# Shaping a minibinder for a Mesorhizobium nucleotidyltransferase domain

Our target was a nucleotidyltransferase domain-containing protein from an unclassified Mesorhizobium.

Target sequence: MQSTAHFSLKNQIPTEPLRELLSHFHSIKSAFVYGSVAKGTDTERSDIDLMVVGDNLNLSELYSAAQNAELRLGRKVSPTFLSPEEWQRKASQKGSFVRKVSTLPKIFLIGSEKDLQAWASKN

Starting minibinder: PPREIIKILIKALRALKRFLYRLLIKVSRRYRRNPGDGRARERYERYERIVKRMLRRVQYYYIQLLDARFQAN

Computed backbone of the complex, before any changes:
């Protein structure tokens, strides 16, 4: 009955294994998919570009979770890890990749656009 | 660097990043399976720290190349 209101994008499957696996990491303040998947221009062979923002991230466990997601999805996951300070600094930097990503479509797995904007406004 | 060289380097760094994180997972699994051997565990923990440092360095340059590609577009 209520199947359509939950979908924000055309690909119903690619993000759910990631959301589930990442939900166990309390150090993550924001995590979102960007790139072709978030724009809806991906193919089944496209990498899933993942941004993870948080302090004191456990990289070994996070990469293991990404690998598990890859196995469930049959698609490569390409994670990038930033601290909130690194995100804010680069998002305010004219001409940076991070600033470009900040203005483009995102599929949030943890947190929201409001969280990203709150960090940018602190400075 | 010229636009085509930047594209090649980005592909190379994505591949290296993927290789290193797979290595990190293997190293982490190895010492978690053998907790009773202190010398082996210490060696694998050292390897894990080295691989993590390499991953951070590769990510730094990867983002720098993405910045350069964006500015060169």
């Amino acid at each position: 009955m209520q199947s359509t209101a939950h979908f924000s994008l055309k690909n119903q499957i690619p993000t759910e294994p990631l959301r589930e696996l990442l939900s166990h990491f309390h150090s993550i303040k924001s995590a979102f998919v960007y790139g072709s998947v978030a724009k809806g221009t991906d193919t089944e062979r496209s990498d899933i570009d993942l941004m993870v923002v948080g302090d004191n991230l456990n990289l070994s466990e996070l990469y293991s979770a990404a690998q598990n997601a890859e196995l469930r999805l049959g698609r490569k996951v390409s994670p990038t890890f930033l601290s909130p300070e690194e995100w804010q600094r680069k998002a305010s930097q004219k001409g940076s990749f991070v600033r470009k990503v900040s203005t483009l479509p995102k599929i949030f797995l943890i947190g929201s656009e409001k969280d990203l904007q709150a960090w940018a406004s602190k400075n | 660097p010229p636009r085509e060289i930047i594209k090649i380097l980005i592909k190379a760094l994505r591949a290296l990043k993927r290789f290193l994180y797979r290595l990190l997972i293997k190293v982490s699994r190895r010492y978690r399976r053998n907790p009773g051997d202190g010398r082996a565990r210490e060696r694998y923990e050292r390897y894990e720290r080295i691989v993590k440092r390499m991953l951070r360095r590769v990510q730094y340059y990867y983002i720098q190349l993405l910045d350069a590609r964006f500015q060169a577009n």

Every structure you will hear about was computed, and every verdict on binding is a prediction from those models, not a measurement.

## D67N

We began on the binder's second helix, with D67N. The aspartate had formed a salt bridge with target K90, rested against target S96 and hydrogen-bonded to the backbone of target F97.

This candidate was classed as affinity-reducing in the prediction, so the starting design remained the parent, the design to beat. Asparagine kept the S96 contact and the backbone bond but lost the salt bridge, which suggests that the negative charge was useful here.

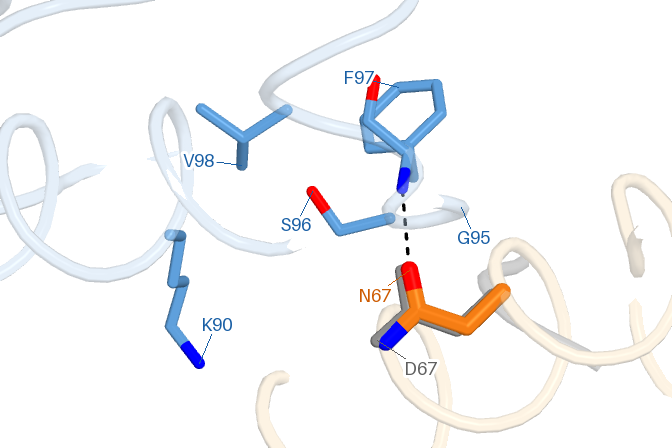
D67N beside target K90, S96 and F97, with the old side chain in gray, the new one in orange and target residues in blue. In every panel, a dashed line is a polar contact in that particular model; the text goes by what most predictions agree on, which may be fewer bonds.

## I63L

One turn earlier on that helix came I63L. The isoleucine had leaned against target K90.

The model said this replacement probably improved binding, and it became the parent. Leucine only grazed target T80, L82 and K90, while binder Q59 stopped packing against target F81. Moving the side chain's branch away from the backbone may have suited the helix, but the contacts do not explain the gain.

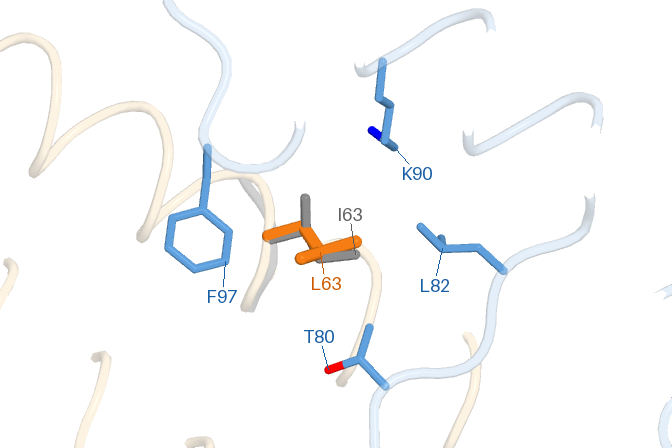
I63L with target T80, L82, K90 and F97.

## Y21F

On the first helix, Y21F removed a hydroxyl group. The tyrosine had lain against target Y63 and hydrogen-bonded to target E70.

Against the parent, predicted binding was stronger, and we carried F21 forward. The ring now nestled among target Y63, A66, Q67, E70 and P79. Binder L24 shifted from target L59 toward Y63, and binder R32 lost a salt bridge with target E61. I would infer that this site preferred a nonpolar side chain, even at the cost of a hydrogen bond.

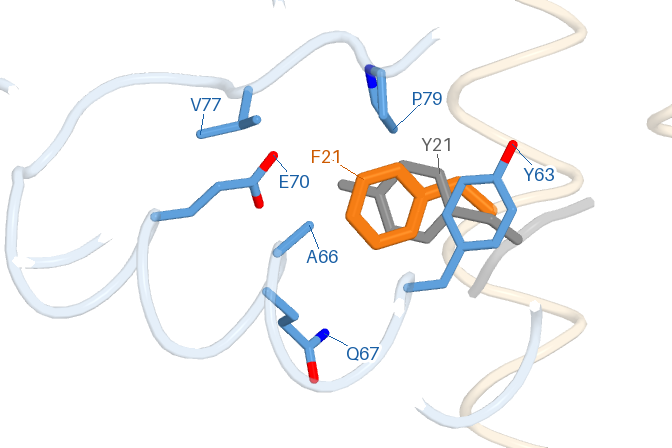
Y21F among target Y63, A66, Q67, E70 and P79.

## S28N

Farther along the first helix, S28N replaced a serine that just brushed target S60.

Predicted binding strength seemed level with the parent's, so serine stayed. Asparagine brushed S60 just as lightly, and a salt bridge appeared elsewhere between binder R56 and target E86, without evident benefit. So marginal a contact probably gave little reason to prefer either small polar residue.

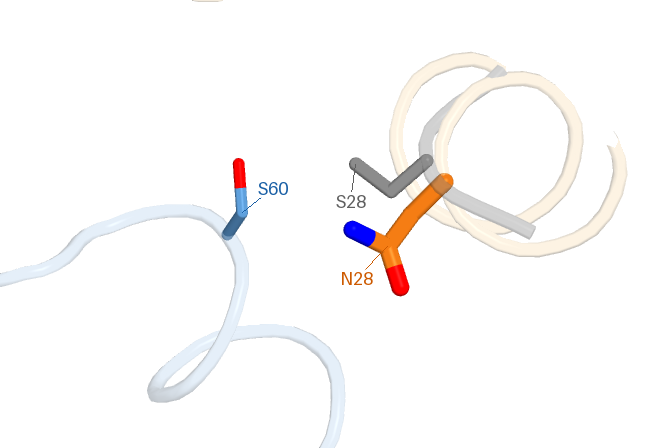
S28N next to target S60.

## R32K

R32K exchanged one positive residue for another on the first helix. The arginine had made only glancing contact with target E61.

The computed consequence for complex formation was no real difference, and the parent stood. Lysine did form a salt bridge with E61. At the edge of an interface, though, water competes for both charges, which may be why the pair earned nothing.

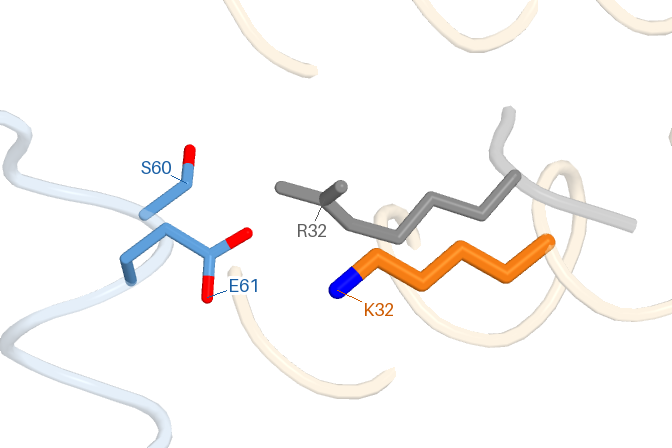
R32K near target S60 and E61.

## L24F

L24F put an aromatic ring on the first helix, where leucine had sat against target S60 and Y63.

The prediction classed it as affinity-reducing, and we kept leucine. Phenylalanine touched both residues and also reached target L59, while binder R32 gained a hydrogen bond to S60. But binder I25 lost touch with target S64, and binder E48 lost its hydrogen bond to S60. The larger ring may have gained its contact by displacing its neighbors.

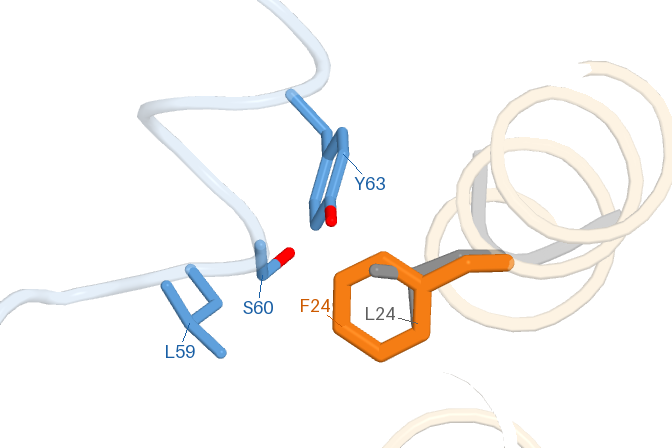
L24F facing target L59, S60 and Y63.

## R18W

Next was R18W, also on the first helix. The arginine had formed a salt bridge with target E70 and lain along target K76, despite their like charges.

By the model's account, this probably impaired binding, and by a large margin, so R18 stayed. The candidate could not be placed reliably on the target, leaving no new contacts to interpret. Tryptophan removed the charge and added a rigid, bulky ring, and either could have been responsible.

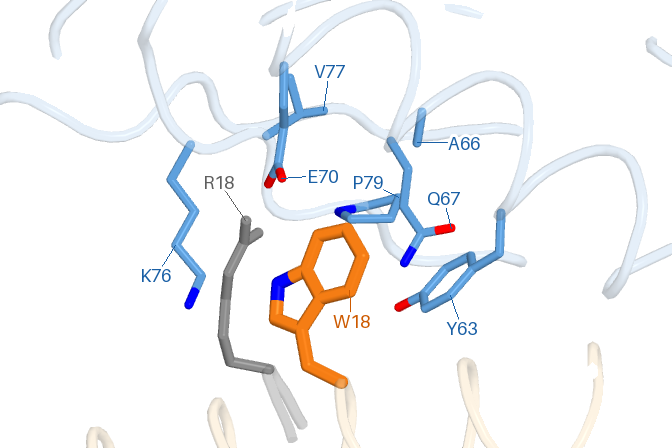
R18W with target Y63, E70, K76 and P79.

## L66E

Back on the second helix, L66E introduced a charge where leucine had rested against target F97.

Compared with the parent, predicted binding was equivalent, and leucine was retained. Glutamate still lay against F97, plausibly through the hydrocarbon part of its side chain. Binder L63 also reached F97, and binder K17 gained a hydrogen bond to the backbone of target P79, while binder F21 lost contact with that proline. The position apparently did not need to be wholly nonpolar.

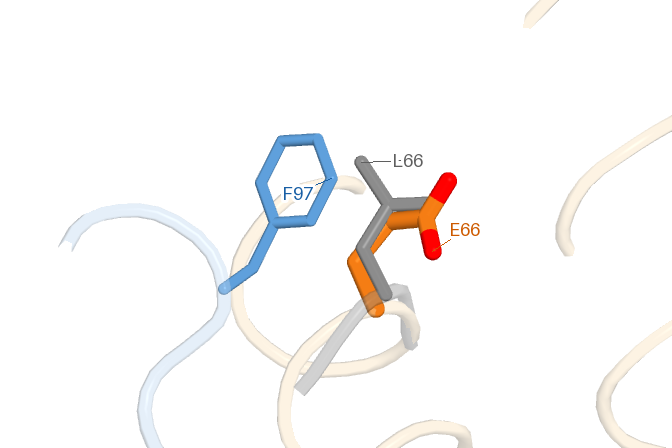
L66E beside target F97.

## L66F

At the same position, L66F offered a ring in place of the leucine touching target F97.

Binding strength seemed lower than the parent's in the prediction, so this candidate was set aside. Phenylalanine contacted F97 and gained no other partner. The contacts do not explain the loss, although a rigid ring may have fitted less easily than either leucine or glutamate.

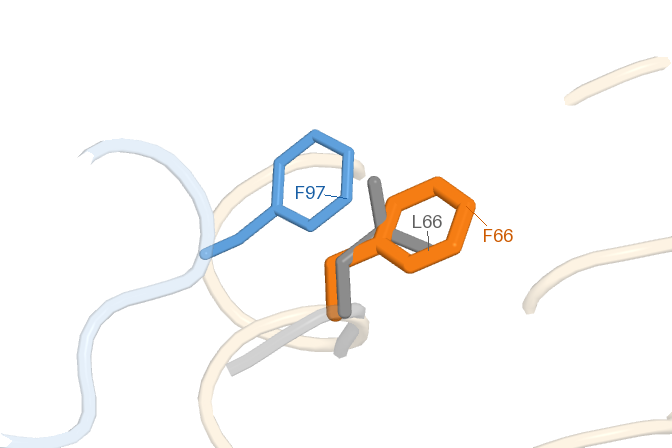
L66F beside target F97.

## F21L

F21L revisited the first-helix phenylalanine surrounded by target Y63, A66, Q67, E70 and P79.

Its modelled effect on complex formation was neither gain nor loss, and F21 remained. Leucine touched target Y63, P79 and F81. Binder K17 gained hydrogen bonds to target T80 and the P79 backbone, and binder R18 gained a bond to Y63. Meanwhile, binder L24 and L55 lost contact with Y63, and binder E48 lost its bond to target S60. With leucine matching phenylalanine, and phenylalanine beating tyrosine, nonpolar character probably mattered more than aromaticity.

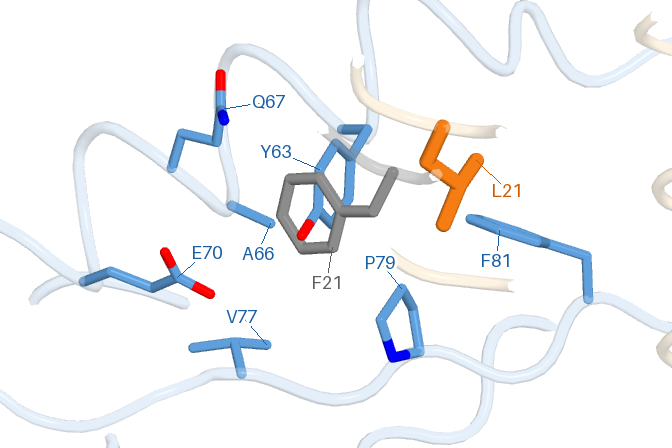
F21L among target Y63, A66, E70, P79 and F81.

## F70V

Near the end of the second helix, F70V shrank a side chain that had lain against target G95 and K100.

This replacement was predicted to be affinity-enhancing, and it became the new parent. Valine kept G95 and exchanged the K100 contact for target F97. A compact nonpolar group may have settled more comfortably against this target loop and the adjoining ring.

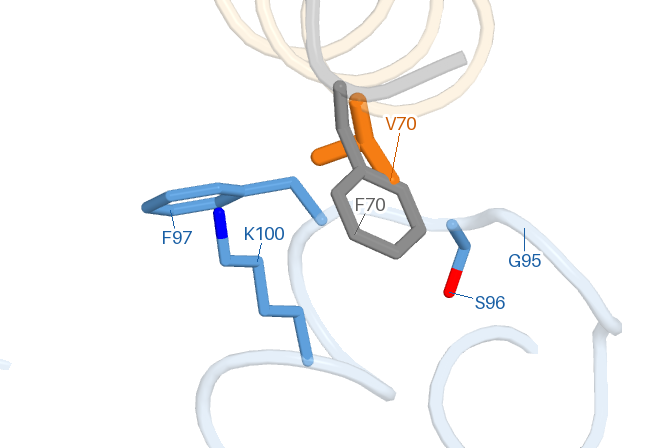
F70V with target G95, S96, F97 and K100.

## K17M

K17M removed a charge from the first helix, where lysine had hydrogen-bonded to the backbone of target P79.

The calculation indicated that it probably impaired binding, so we kept lysine. Methionine found no lasting partner on the target. Binder L24 gained contact with target S60, but binder F21 lost target E70, and binder K52 lost target L59. Methionine has a similar reach but no donor for a backbone carbonyl, which is the likeliest explanation.

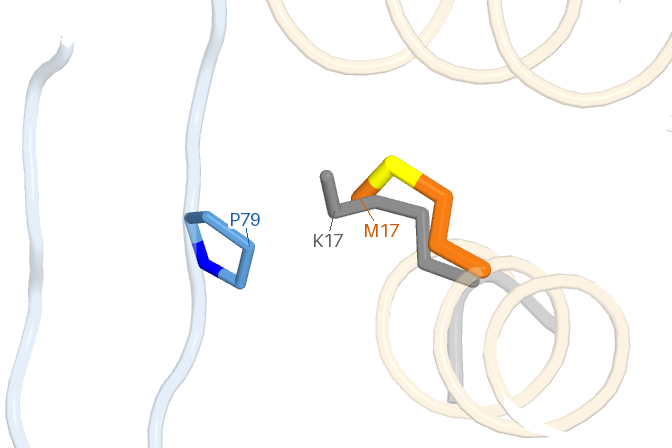
K17M near target P79.

## L66E, with V70 present

L66E returned, now one turn from the binder's new valine. The leucine still rested against target F97.

Set against this parent, the candidate was predicted to be equivalent and was not adopted. Glutamate again held the F97 contact, and binder L63 again reached that ring. The tolerance for glutamate therefore seemed to hold with either neighbor at binder position 70.

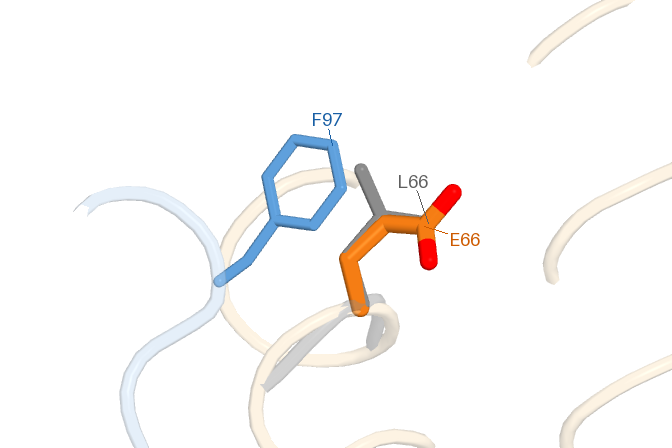
L66E beside target F97.

## S28N, with V70 present

S28N was also tried on this parent, whose serine only skimmed target S60.

Its computed binding strength appeared level with the parent's, and we left the serine in place. Asparagine skimmed the same residue, with no changes elsewhere, supporting the idea that this was a peripheral contact.

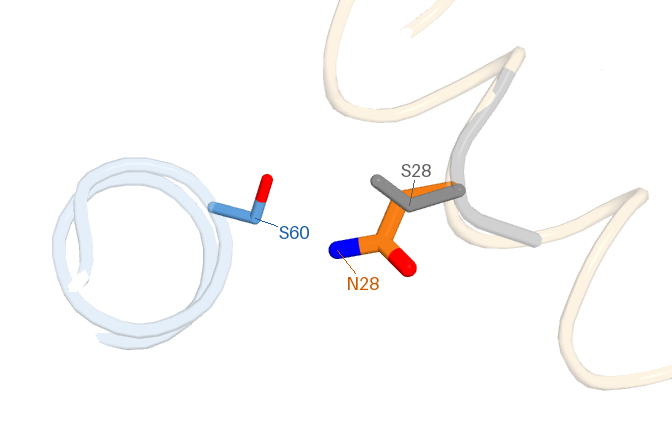
S28N next to target S60.

## Y62W

On the second helix, Y62W enlarged a tyrosine that had no consistent contact with the target.

The predicted consequence for the complex was no difference, and tyrosine stayed. Tryptophan just reached target Y34 and T80, while binder L63 lost its contact with T80. Those faint new touches may have been too weak to count, or offset by the loss next door.

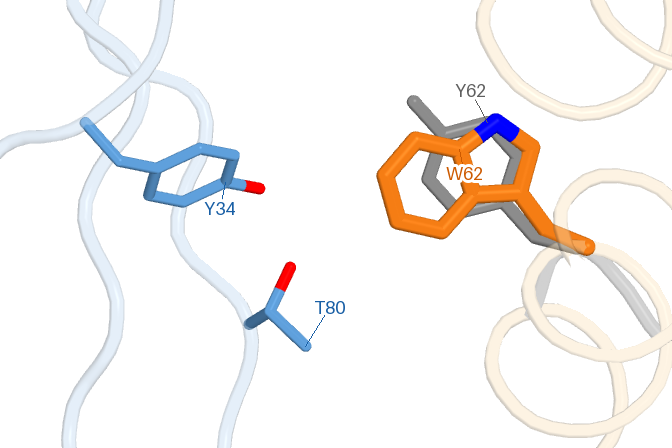
Y62W near target Y34 and T80.

## V51T

V51T added a hydroxyl on the second helix, at a valine that did not engage the target.

The candidate was classed as affinity-neutral in the model, so the parent was unchanged. Threonine did not engage the target either. A replacement of similar shape, away from the contact surface, presumably had little to disturb.

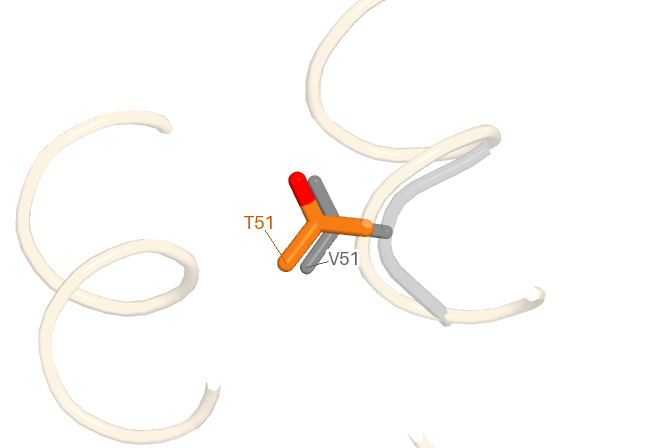
V51T, with no target residue close enough to be drawn.

## E48F

E48F placed a ring on the second helix, where glutamate had hydrogen-bonded to target S60.

According to the prediction, it probably impaired binding, and E48 was kept. Phenylalanine lay against S60 without the hydrogen bond, and binder I25 lost contact with target S64. A small polar serine likely offered the ring little in return. Because F21L had lost the same bond without a predicted penalty, the bulk may also have mattered.

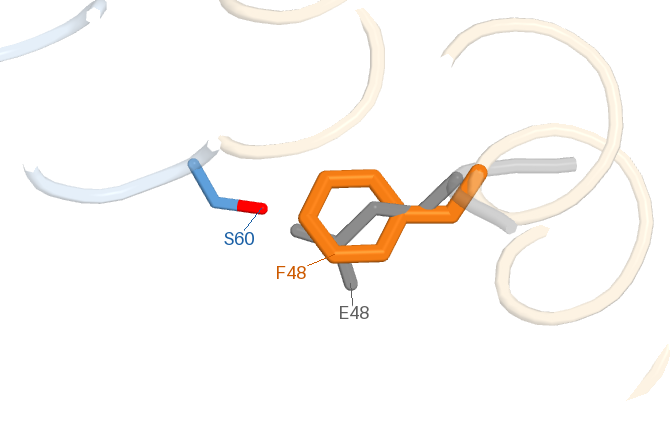
E48F facing target S60.

## R32K, with V70 present

R32K came up again on the first helix. In this parent, the arginine had no persistent contact with the target.

Candidate versus parent, predicted binding was equivalent, and arginine remained. Lysine once more formed a salt bridge with target E61, and once more that apparently added little.

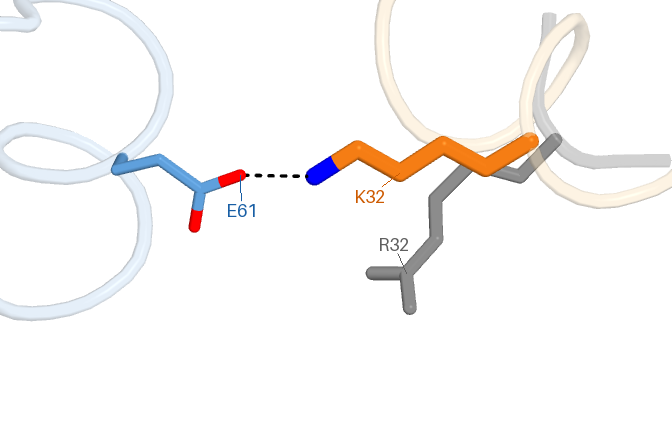
R32K near target E61.

## I25M

I25M replaced a branched side chain on the first helix with a flexible one. The isoleucine had rested against target Y63, S64 and Q67.

Modelled binding strength seemed on a par with the parent's, so isoleucine stayed. Methionine covered the same residues, suggesting that this patch accepted a medium-sized nonpolar group of either shape.

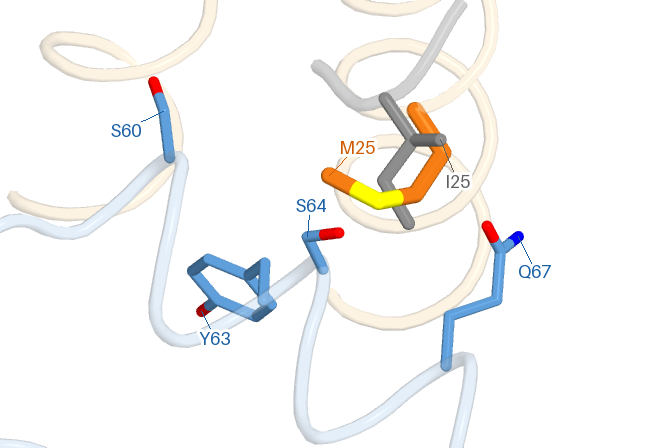
I25M against target Y63, S64 and Q67.

## What this target wants from a binder

The best design overall carried I63L, Y21F and F70V, and it was predicted to bind far better than the starting design, with a confidently modelled interface.

Final minibinder: PPREIIKILIKALRALKRFLFRLLIKVSRRYRRNPGDGRARERYERYERIVKRMLRRVQYYYLQLLDARVQAN

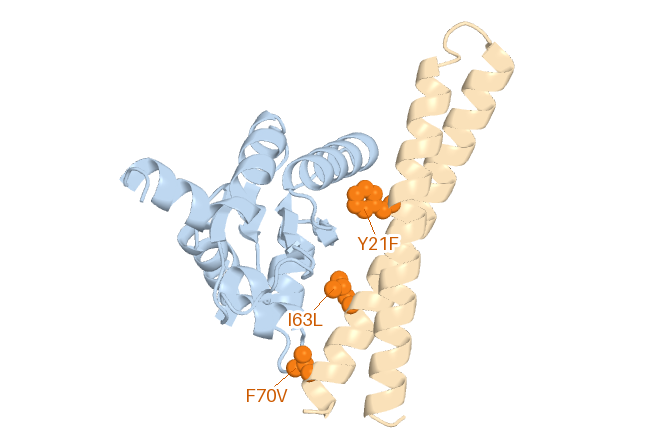
The final complex, with the target in pale blue, the binder in pale orange and the side chains that differ from the start as orange spheres.

So what should you take away? Around target Y63, the predictions favor a nonpolar cluster built from binder positions 21, 24, 25 and 55. They favor phenylalanine or leucine over tyrosine at 21, leucine over phenylalanine at 24, and isoleucine or methionine at 25. Along the second helix, they favor leucine at 63, near target T80, and a compact valine at 70, against target G95 and F97. Binder position 66 accepted leucine or glutamate.

Among the binder's polar residues, the predictions favor keeping K17 for the target's P79 backbone, R18 for target E70, and E48 for target S60. They also favor D67 over asparagine, although the final model showed its bond to the target's F97 backbone without the earlier K90 salt bridge. Binder R14 paired with target D47 and D49, and binder Q59 and Q71 bonded to the target's backbone, but those positions were never varied. The replacements tried at binder positions 28, 32, 51 and 62 made no predicted difference.

Finally, the predictions argue against adding bulk for its own sake. New aromatic rings at binder positions 24, 48 and 66 all lowered predicted binding, and tryptophan at 18 lowered it sharply. What they favor is nonpolar side chains of a fitting size, with the surrounding polar contacts preserved.